Editing a nanobody against a DUF4180 domain-containing protein

The target is a DUF4180 domain-containing protein from Devosiaceae.

Target sequence: MAAQTELDKVGPFVALVVGDDGPQLSGEADAIELIGQTYGTGAEVVVVPARRLAPSFFDLSTRQAGGFFQKMQNYQLRLAIVGDIDEHVRASTALRDFVGETNRIGHHLFVPDRAALQAALEG

Starting nanobody, numbered sequentially rather than by an antibody scheme: QVQLAESGGGLVQPGGSLRLSCSASGGTSPIDYMGWYRQAPGKQRELVASIRDDGGPYTNYADSVKGRFTISRDNVEKRVYLEMNNLKPEDTAVYYCNAADYDGPYWGQGTQVTVSS

Predicted complex (target, then binder):
Amino acid sequence: MAAQTELDKVGPFVALVVGDDGPQLSGEADAIELIGQTYGTGAEVVVVPARRLAPSFFDLSTRQAGGFFQKMQNYQLRLAIVGDIDEHVRASTALRDFVGETNRIGHHLFVPDRAALQAALEG
Amino acid sequence: QVQLAESGGGLVQPGGSLRLSCSASGGTSPIDYMGWYRQAPGKQRELVASIRDDGGPYTNYADSVKGRFTISRDNVEKRVYLEMNNLKPEDTAVYYCNAADYDGPYWGQGTQVTVSS
């Protein structure tokens, strides 16, 4: 079944929000499908719950995360990953550094919940 | 890893012109996308212009800069340029070069553009 998405407003932005349930997402092919769903919607942000991402996404050596972020950047969409990723961050110094740098720049975001996402996009 | 370095920022009067340059180094793979974002104090980083060579050169511009700014790219030297004309005080910001490859997006350290009397 295709991943369910909804349009929502998060801060001042229209967002394409991936539902909490469904098949795991991992690499650039999934990013391309989500990007396709944004056409004509006005969405500037794509919101993906962390639980929807395959464990391999969080292993940077697979380049699944890199490809996902690359495609979002290439099509000028902000990617926000929402949810608890502490287990992954504790297991990998590389991921911890990637998440920290992503959030320091503040364009793409890793945030723990929708309230934090709202706050980051309003600031 | 790709490293991006911006240059060409500075102080300019309203109506003036600047040309920003960005060079990419440290990578061996072609970069399909390069662009410019800007960030004013207390604001979100926003797209200014981008150029993508995915099936042909495609450019994208923020509405606020259309007709005044021109992005161009030199793939041989791995450089991107932003020619800024008719500059306005609201163009004041740090301008960041941006690129992406399969390991993710890259950002430069930024170059300040200040438009003031």

Every structure and every change in binding described here is a prediction, not a measurement.

1. What does p.Tyr102Trp do in the binder's CDR3, where the tyrosine rests against target Glu28 and Gly67 and forms a backbone-to-backbone hydrogen bond with Gly67? The variant ranks far lower than the starting design and has no reliable predicted pose. Tryptophan's larger ring system may not fit where the chain runs so close to the target's helix.

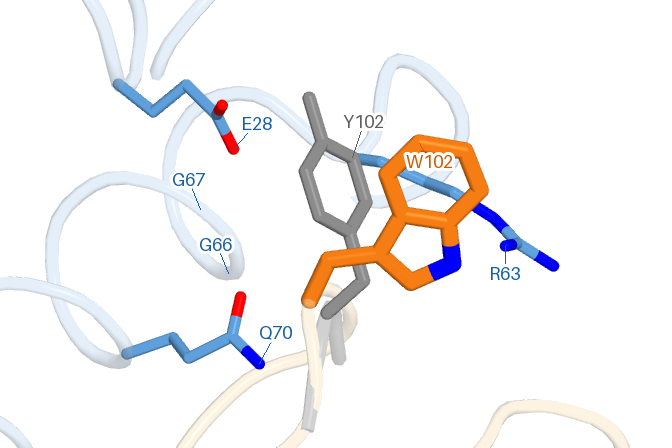
Close-up of p.Tyr102Trp with target Glu28, Arg63, Gly66, Gly67 and Gln70, showing the old side chain in gray, the new one in orange and target residues in blue. Dashes in these pictures mark polar contacts in a single prediction; the discussion ignores those that don't recur across predictions.

2. How does p.Tyr102Asp fare, putting a short acid in place of the ring that meets target Glu28 and Gly67? It ranks much lower, and its placement on the target is uncertain. Aspartate gives up the ring's broad surface and could be repelled by Glu28.

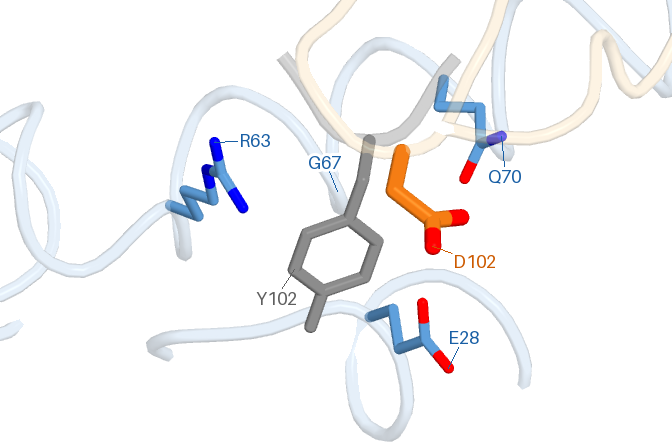
p.Tyr102Asp overlaid on the earlier pose, with target Glu28, Arg63, Gly67 and Gln70.

3. Binder Pro105, also in CDR3, sits against target Phe69 and Gln73; what follows from p.Pro105Leu? The ranking falls steeply, and no dependable complex emerges. Leucine is also nonpolar, but it is bulkier and lacks the ring that restrains proline's backbone, so the loop may lose its shape.

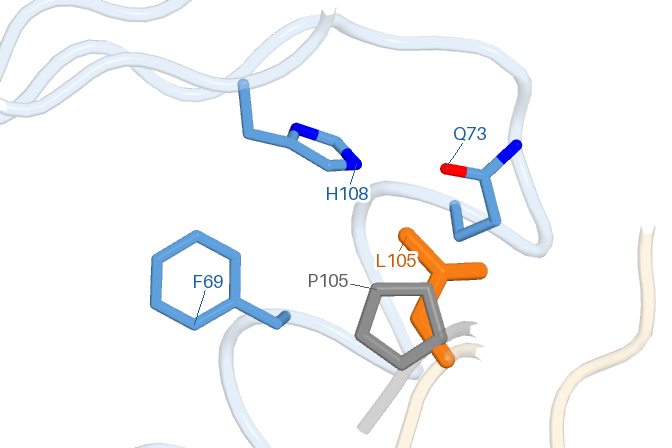
p.Pro105Leu overlaid on the earlier pose, with target Phe69, Gln73 and His108.

4. What about p.Tyr102Glu, which offers a longer acid at the tyrosine's site beside target Glu28 and Gly67? This variant ranks far lower, with no trustworthy pose. Extra reach does not help, probably because glutamate shares aspartate's charge and lacks a flat face to lay against the helix.

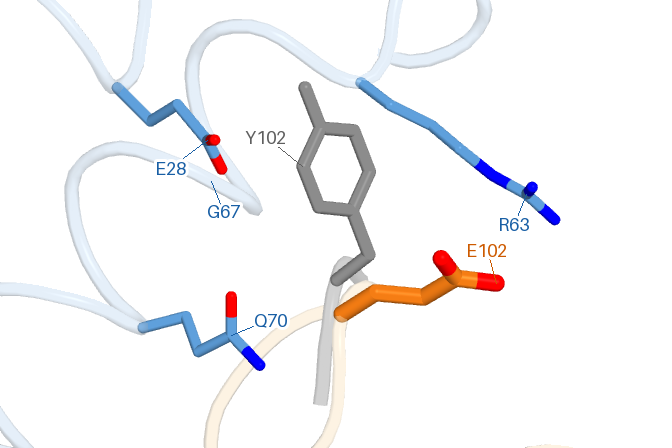
p.Tyr102Glu overlaid on the earlier pose, with target Glu28, Arg63, Gly67 and Gln70.

5. In the binder's CDR1, Tyr33 leans on target Gln73 and Asn74; how does p.Tyr33Lys compare? It ranks much lower, and the prediction cannot place it with confidence. These target neighbours are polar but uncharged, so lysine may be partly buried with nothing to balance its charge.

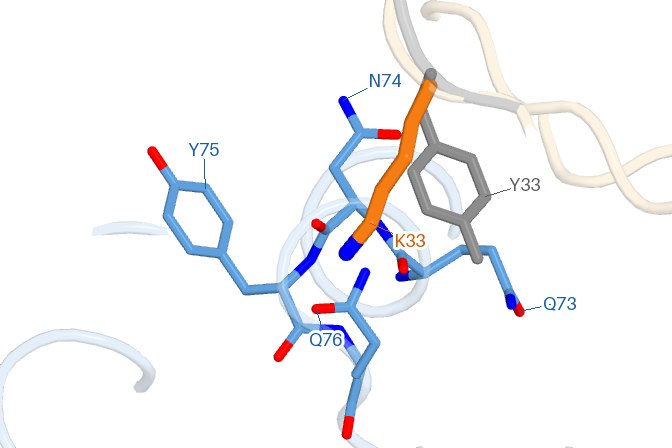
p.Tyr33Lys overlaid on the earlier pose, with target Gln73, Asn74, Tyr75 and Gln76.

6. What happens with p.Tyr33Phe, which removes only the hydroxyl from the ring touching target Gln73 and Asn74? The variant ranks lower. Phenylalanine keeps those contacts, while binder Ser50 gains a hydrogen bond to target Gln76 and binder Arg52 meets target Tyr75. The contacts do not explain the drop, though a wholly nonpolar ring may be poorly suited to these amide neighbours.

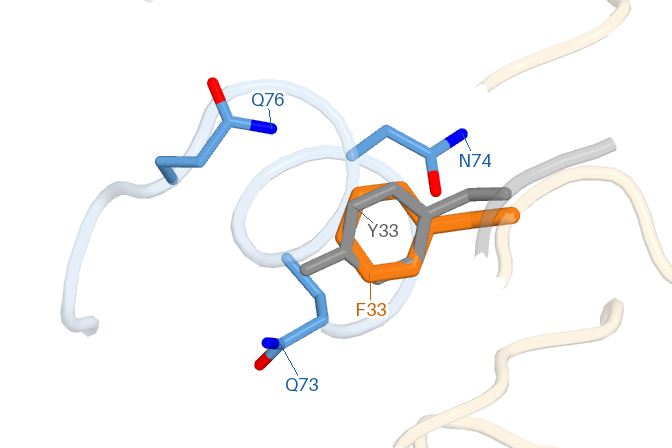
Close-up of p.Tyr33Phe with target Gln73, Asn74 and Gln76.

7. Binder Asn98, in CDR3, lies against target Gln73 and hydrogen-bonds to it; what is the effect of p.Asn98Glu? The result ranks far lower and lacks a credible pose. Asparagine can both donate and accept hydrogen bonds, whereas glutamate is longer, charged and normally only an acceptor, any of which could upset this pairing.

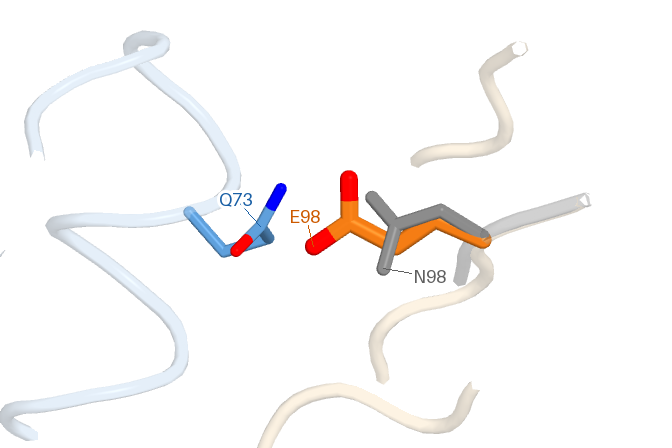
p.Asn98Glu overlaid on the earlier pose, with target Gln73.

8. How does the design respond to p.Asp103Asn, at the CDR3 residue that forms a salt bridge with target Arg63? It ranks much lower, and its binding geometry is left unresolved. Asparagine has nearly the same shape as aspartate but no charge, which suggests that the attraction to Arg63 matters.

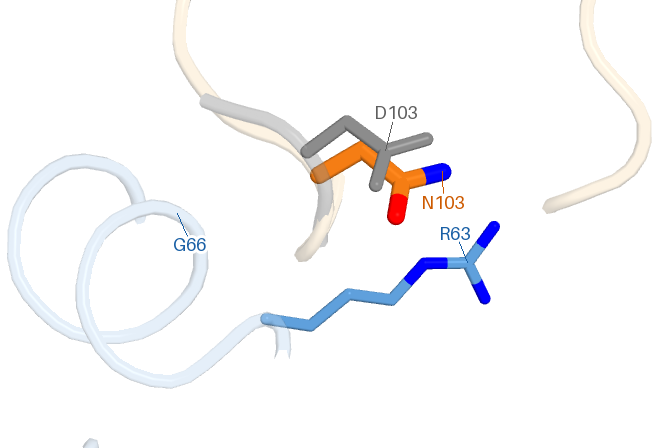
p.Asp103Asn overlaid on the earlier pose, with target Arg63 and Gly66.

9. What does the same swap do in p.Asp101Asn, where the CDR3 aspartate only brushes target Gly66 and Gln70? The variant ranks lower, and no reliable pose is found. Such faint contacts do not account for the loss; the aspartate may instead help to organize the binder's own loop.

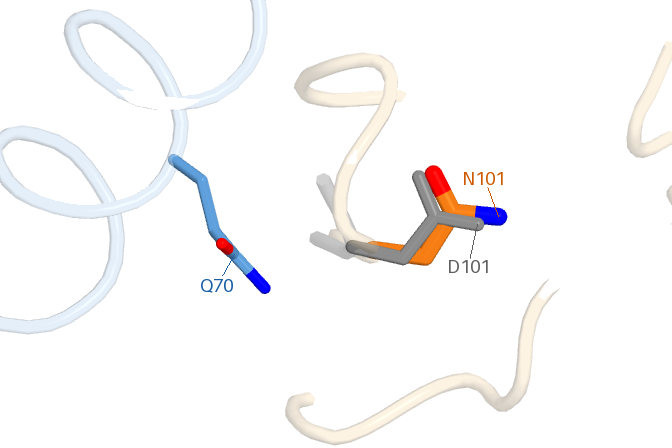
Close-up of p.Asp101Asn with target Gln70.

10. Binder Ser50, in CDR2, just grazes target Gln76; where does p.Ser50Ala leave the design? It ranks higher and becomes the best design so far, so Ala50 is carried forward. The alanine nestles against Gln76, binder Tyr33 gains a hydrogen bond to target Gln73, and binder Arg52 meets target Tyr75. A methyl group is easier to bury than a hydroxyl, which may let the surfaces settle together. The Arg52 contact alone is an unlikely explanation, since it also appears with p.Tyr33Phe.

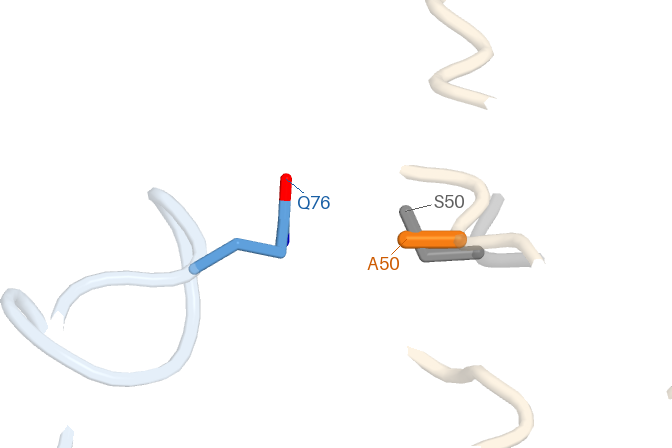
Close-up of p.Ser50Ala with target Gln76.

11. With Ala50 in place, what comes of p.Asp103Tyr, which exchanges the salt-bridge partner of target Arg63 for an aromatic ring? The variant ranks far lower than the best design so far and cannot be positioned reliably. Rings can stack against arginine, but both uncharged replacements lose ground here, pointing again to a need for the negative charge.

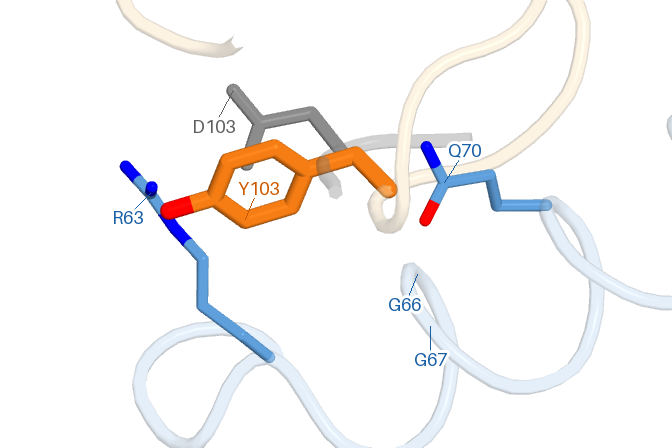
p.Asp103Tyr overlaid on the earlier pose, with target Arg63, Gly66, Gly67 and Gln70.

12. Binder Arg52, in CDR2, now lies along target Tyr75; how does p.Arg52His perform? It ranks much lower, without a well-defined complex. Histidine is shorter and mostly neutral, so it may miss the reach or the positive charge that suits arginine to an aromatic neighbour.

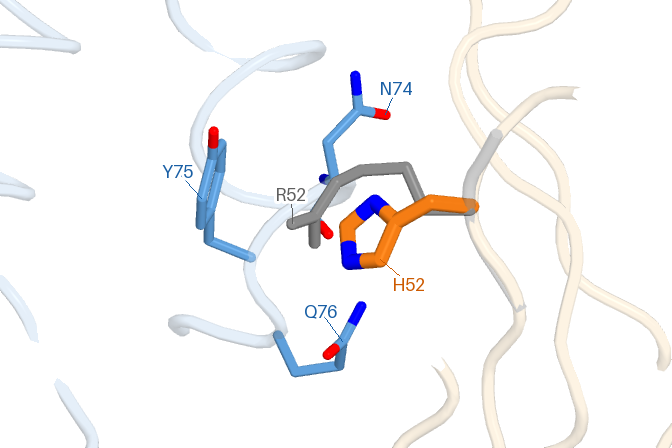
p.Arg52His overlaid on the earlier pose, with target Asn74, Tyr75 and Gln76.

13. What does an added methyl group do in p.Gly104Ala, at a CDR3 glycine in light contact with target Gly66 and Phe69? The ranking is far lower, and the pose is doubtful. The loop may need a backbone bend that glycine makes easily, or there may be no room for a side chain against the helix.

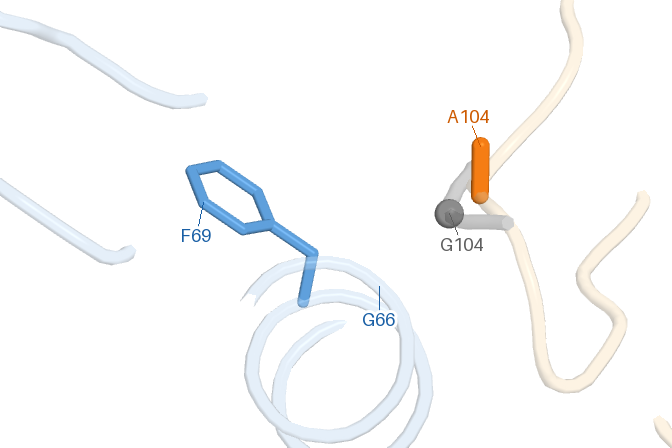
Close-up of p.Gly104Ala with target Gly66 and Phe69.

14. Binder Tyr102 now rests on target Gln70 and keeps its backbone hydrogen bond with Gly67; what is the outcome of p.Tyr102His? This variant ranks much lower, with no dependable placement. A smaller ring serves no better than a larger one or an acid, which suggests a site closely matched to tyrosine's size and shape.

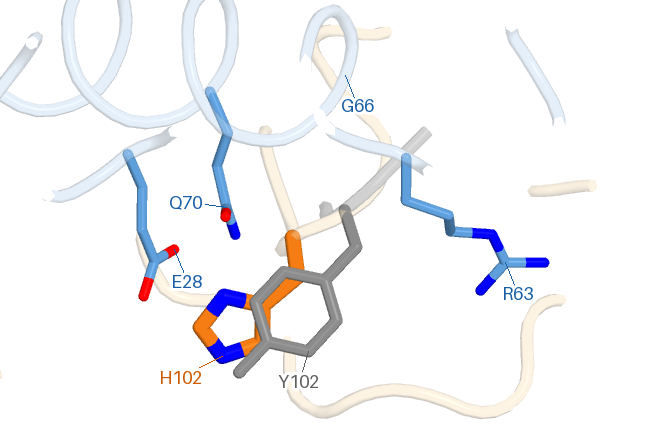
p.Tyr102His overlaid on the earlier pose, with target Glu28, Arg63, Gly66 and Gln70.

15. What happens when p.Tyr33Gly removes the side chain that hydrogen-bonds to target Gln73 and presses on Gln73 and Asn74? The variant ranks higher and takes over as the best design so far, carrying Gly33 forward with Ala50. Glycine makes only glancing contact with Asn74, so its own contacts do not explain the gain. Removing the ring may relieve crowding or free the neighbouring loops to settle, outweighing the lost hydrogen bond.

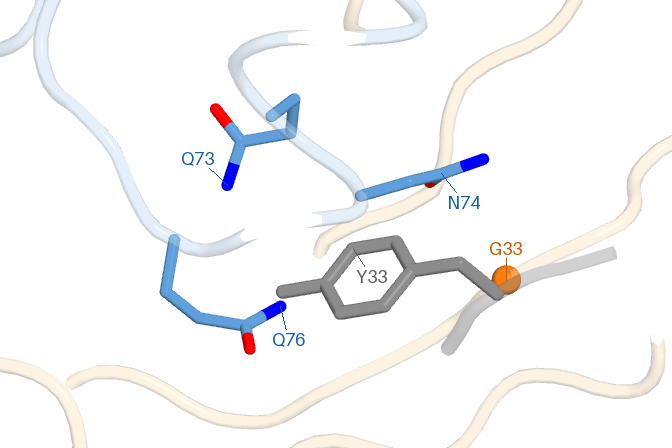
Close-up of p.Tyr33Gly with target Gln73, Asn74 and Gln76.

16. Binder Gly33 scarcely reaches target Asn74; what does p.Gly33Arg bring? It ranks far lower, and the prediction settles on no convincing pose. Arginine could offer hydrogen bonds to the nearby amides, but it probably restores the crowding and adds an unpaired charge.

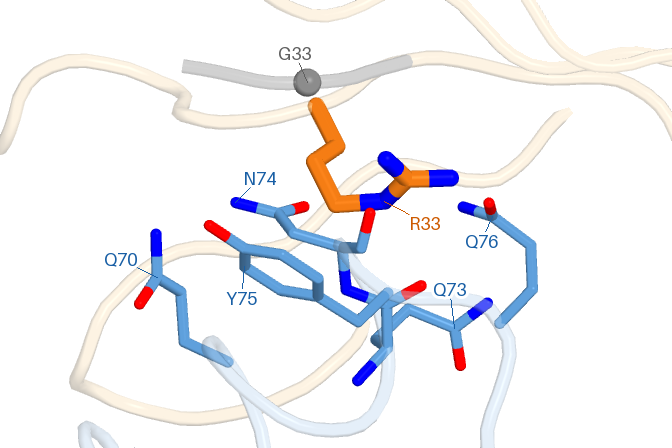
p.Gly33Arg overlaid on the earlier pose, with target Gln70, Gln73, Asn74, Tyr75 and Gln76.

17. And how does p.Gly33Lys do at this same lightly touching position beside target Asn74? The variant ranks much lower, again with an uncertain pose. Lysine loses whether it replaces tyrosine or glycine, so a long, positive side chain seems ill suited to this spot.

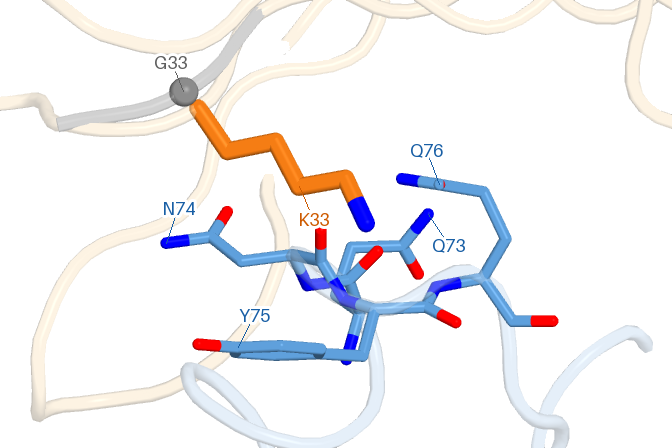
p.Gly33Lys overlaid on the earlier pose, with target Gln73, Asn74, Tyr75 and Gln76.

18. Binder Asn98 still touches and hydrogen-bonds to target Gln73; what does p.Asn98His change? It ranks far lower and yields no reliable complex. Histidine can donate and accept hydrogen bonds, but like glutamate it is larger than asparagine, so exact fit probably matters as well as polarity.

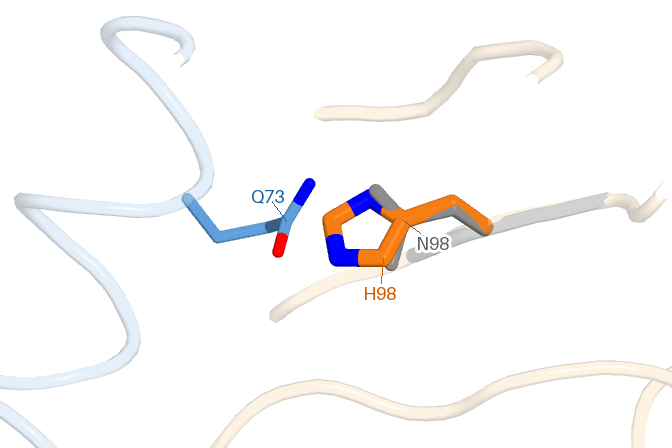
p.Asn98His overlaid on the earlier pose, with target Gln73.

The best design overall is p.Tyr33Gly + p.Ser50Ala, which ranks far higher than the start and has a confidently predicted interface. In this model, binder Thr28 also hydrogen-bonds to target Arg63, while binder Tyr102 rests on target Gln70 and no longer shows its backbone bond to Gly67.

Final sequence: QVQLAESGGGLVQPGGSLRLSCSASGGTSPIDGMGWYRQAPGKQRELVAAIRDDGGPYTNYADSVKGRFTISRDNVEKRVYLEMNNLKPEDTAVYYCNAADYDGPYWGQGTQVTVSS

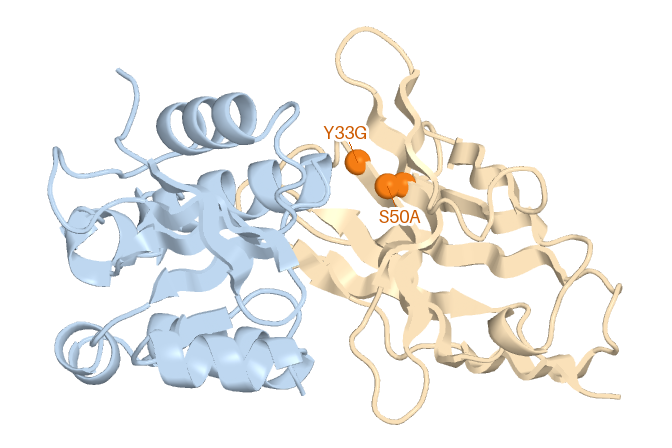
The whole final complex, with the target in pale blue, the binder in pale orange and the positions that differ from the start as orange spheres.

What, then, does this target want from a binder? Much of the modelled interface centres on its helical Phe69, Gln70 and Gln73, with Arg63 and Gln76 in the flanking loops. In the binder's CDR3, the predictions favor a small amide at 98 to pair with target Gln73, tyrosine at 102 against Gln70, an acid at 103 facing Arg63, and proline at 105 against Phe69 and Gln73. They also favor keeping binder Asp101 and Gly104, perhaps for the loop's shape. In CDR1 and CDR2, they favor glycine at 33, a small nonpolar side chain at 50 against target Gln76, and arginine at 52 along target Tyr75.

The binder's framework contributes as well. Its Tyr37 hydrogen-bonds to target Gln73, its Leu47 and Asn60 meet Gln76, its Trp107 covers Ile105 and His107, and its Gln44 hydrogen-bonds to Arg78 and the backbone of Ala120 and Leu121. These positions go unedited, as does binder Ala100 against target Gln70 and Gln73, so their preferences are unknown.

The predictions disfavor long positive side chains or phenylalanine at binder position 33, histidine at 52, loss of the charge at 103, acids or differently sized rings at 102, and added bulk at 98, 104 or 105. On this surface, predicted binding improves when CDR3 is left intact and side chains beside it are trimmed.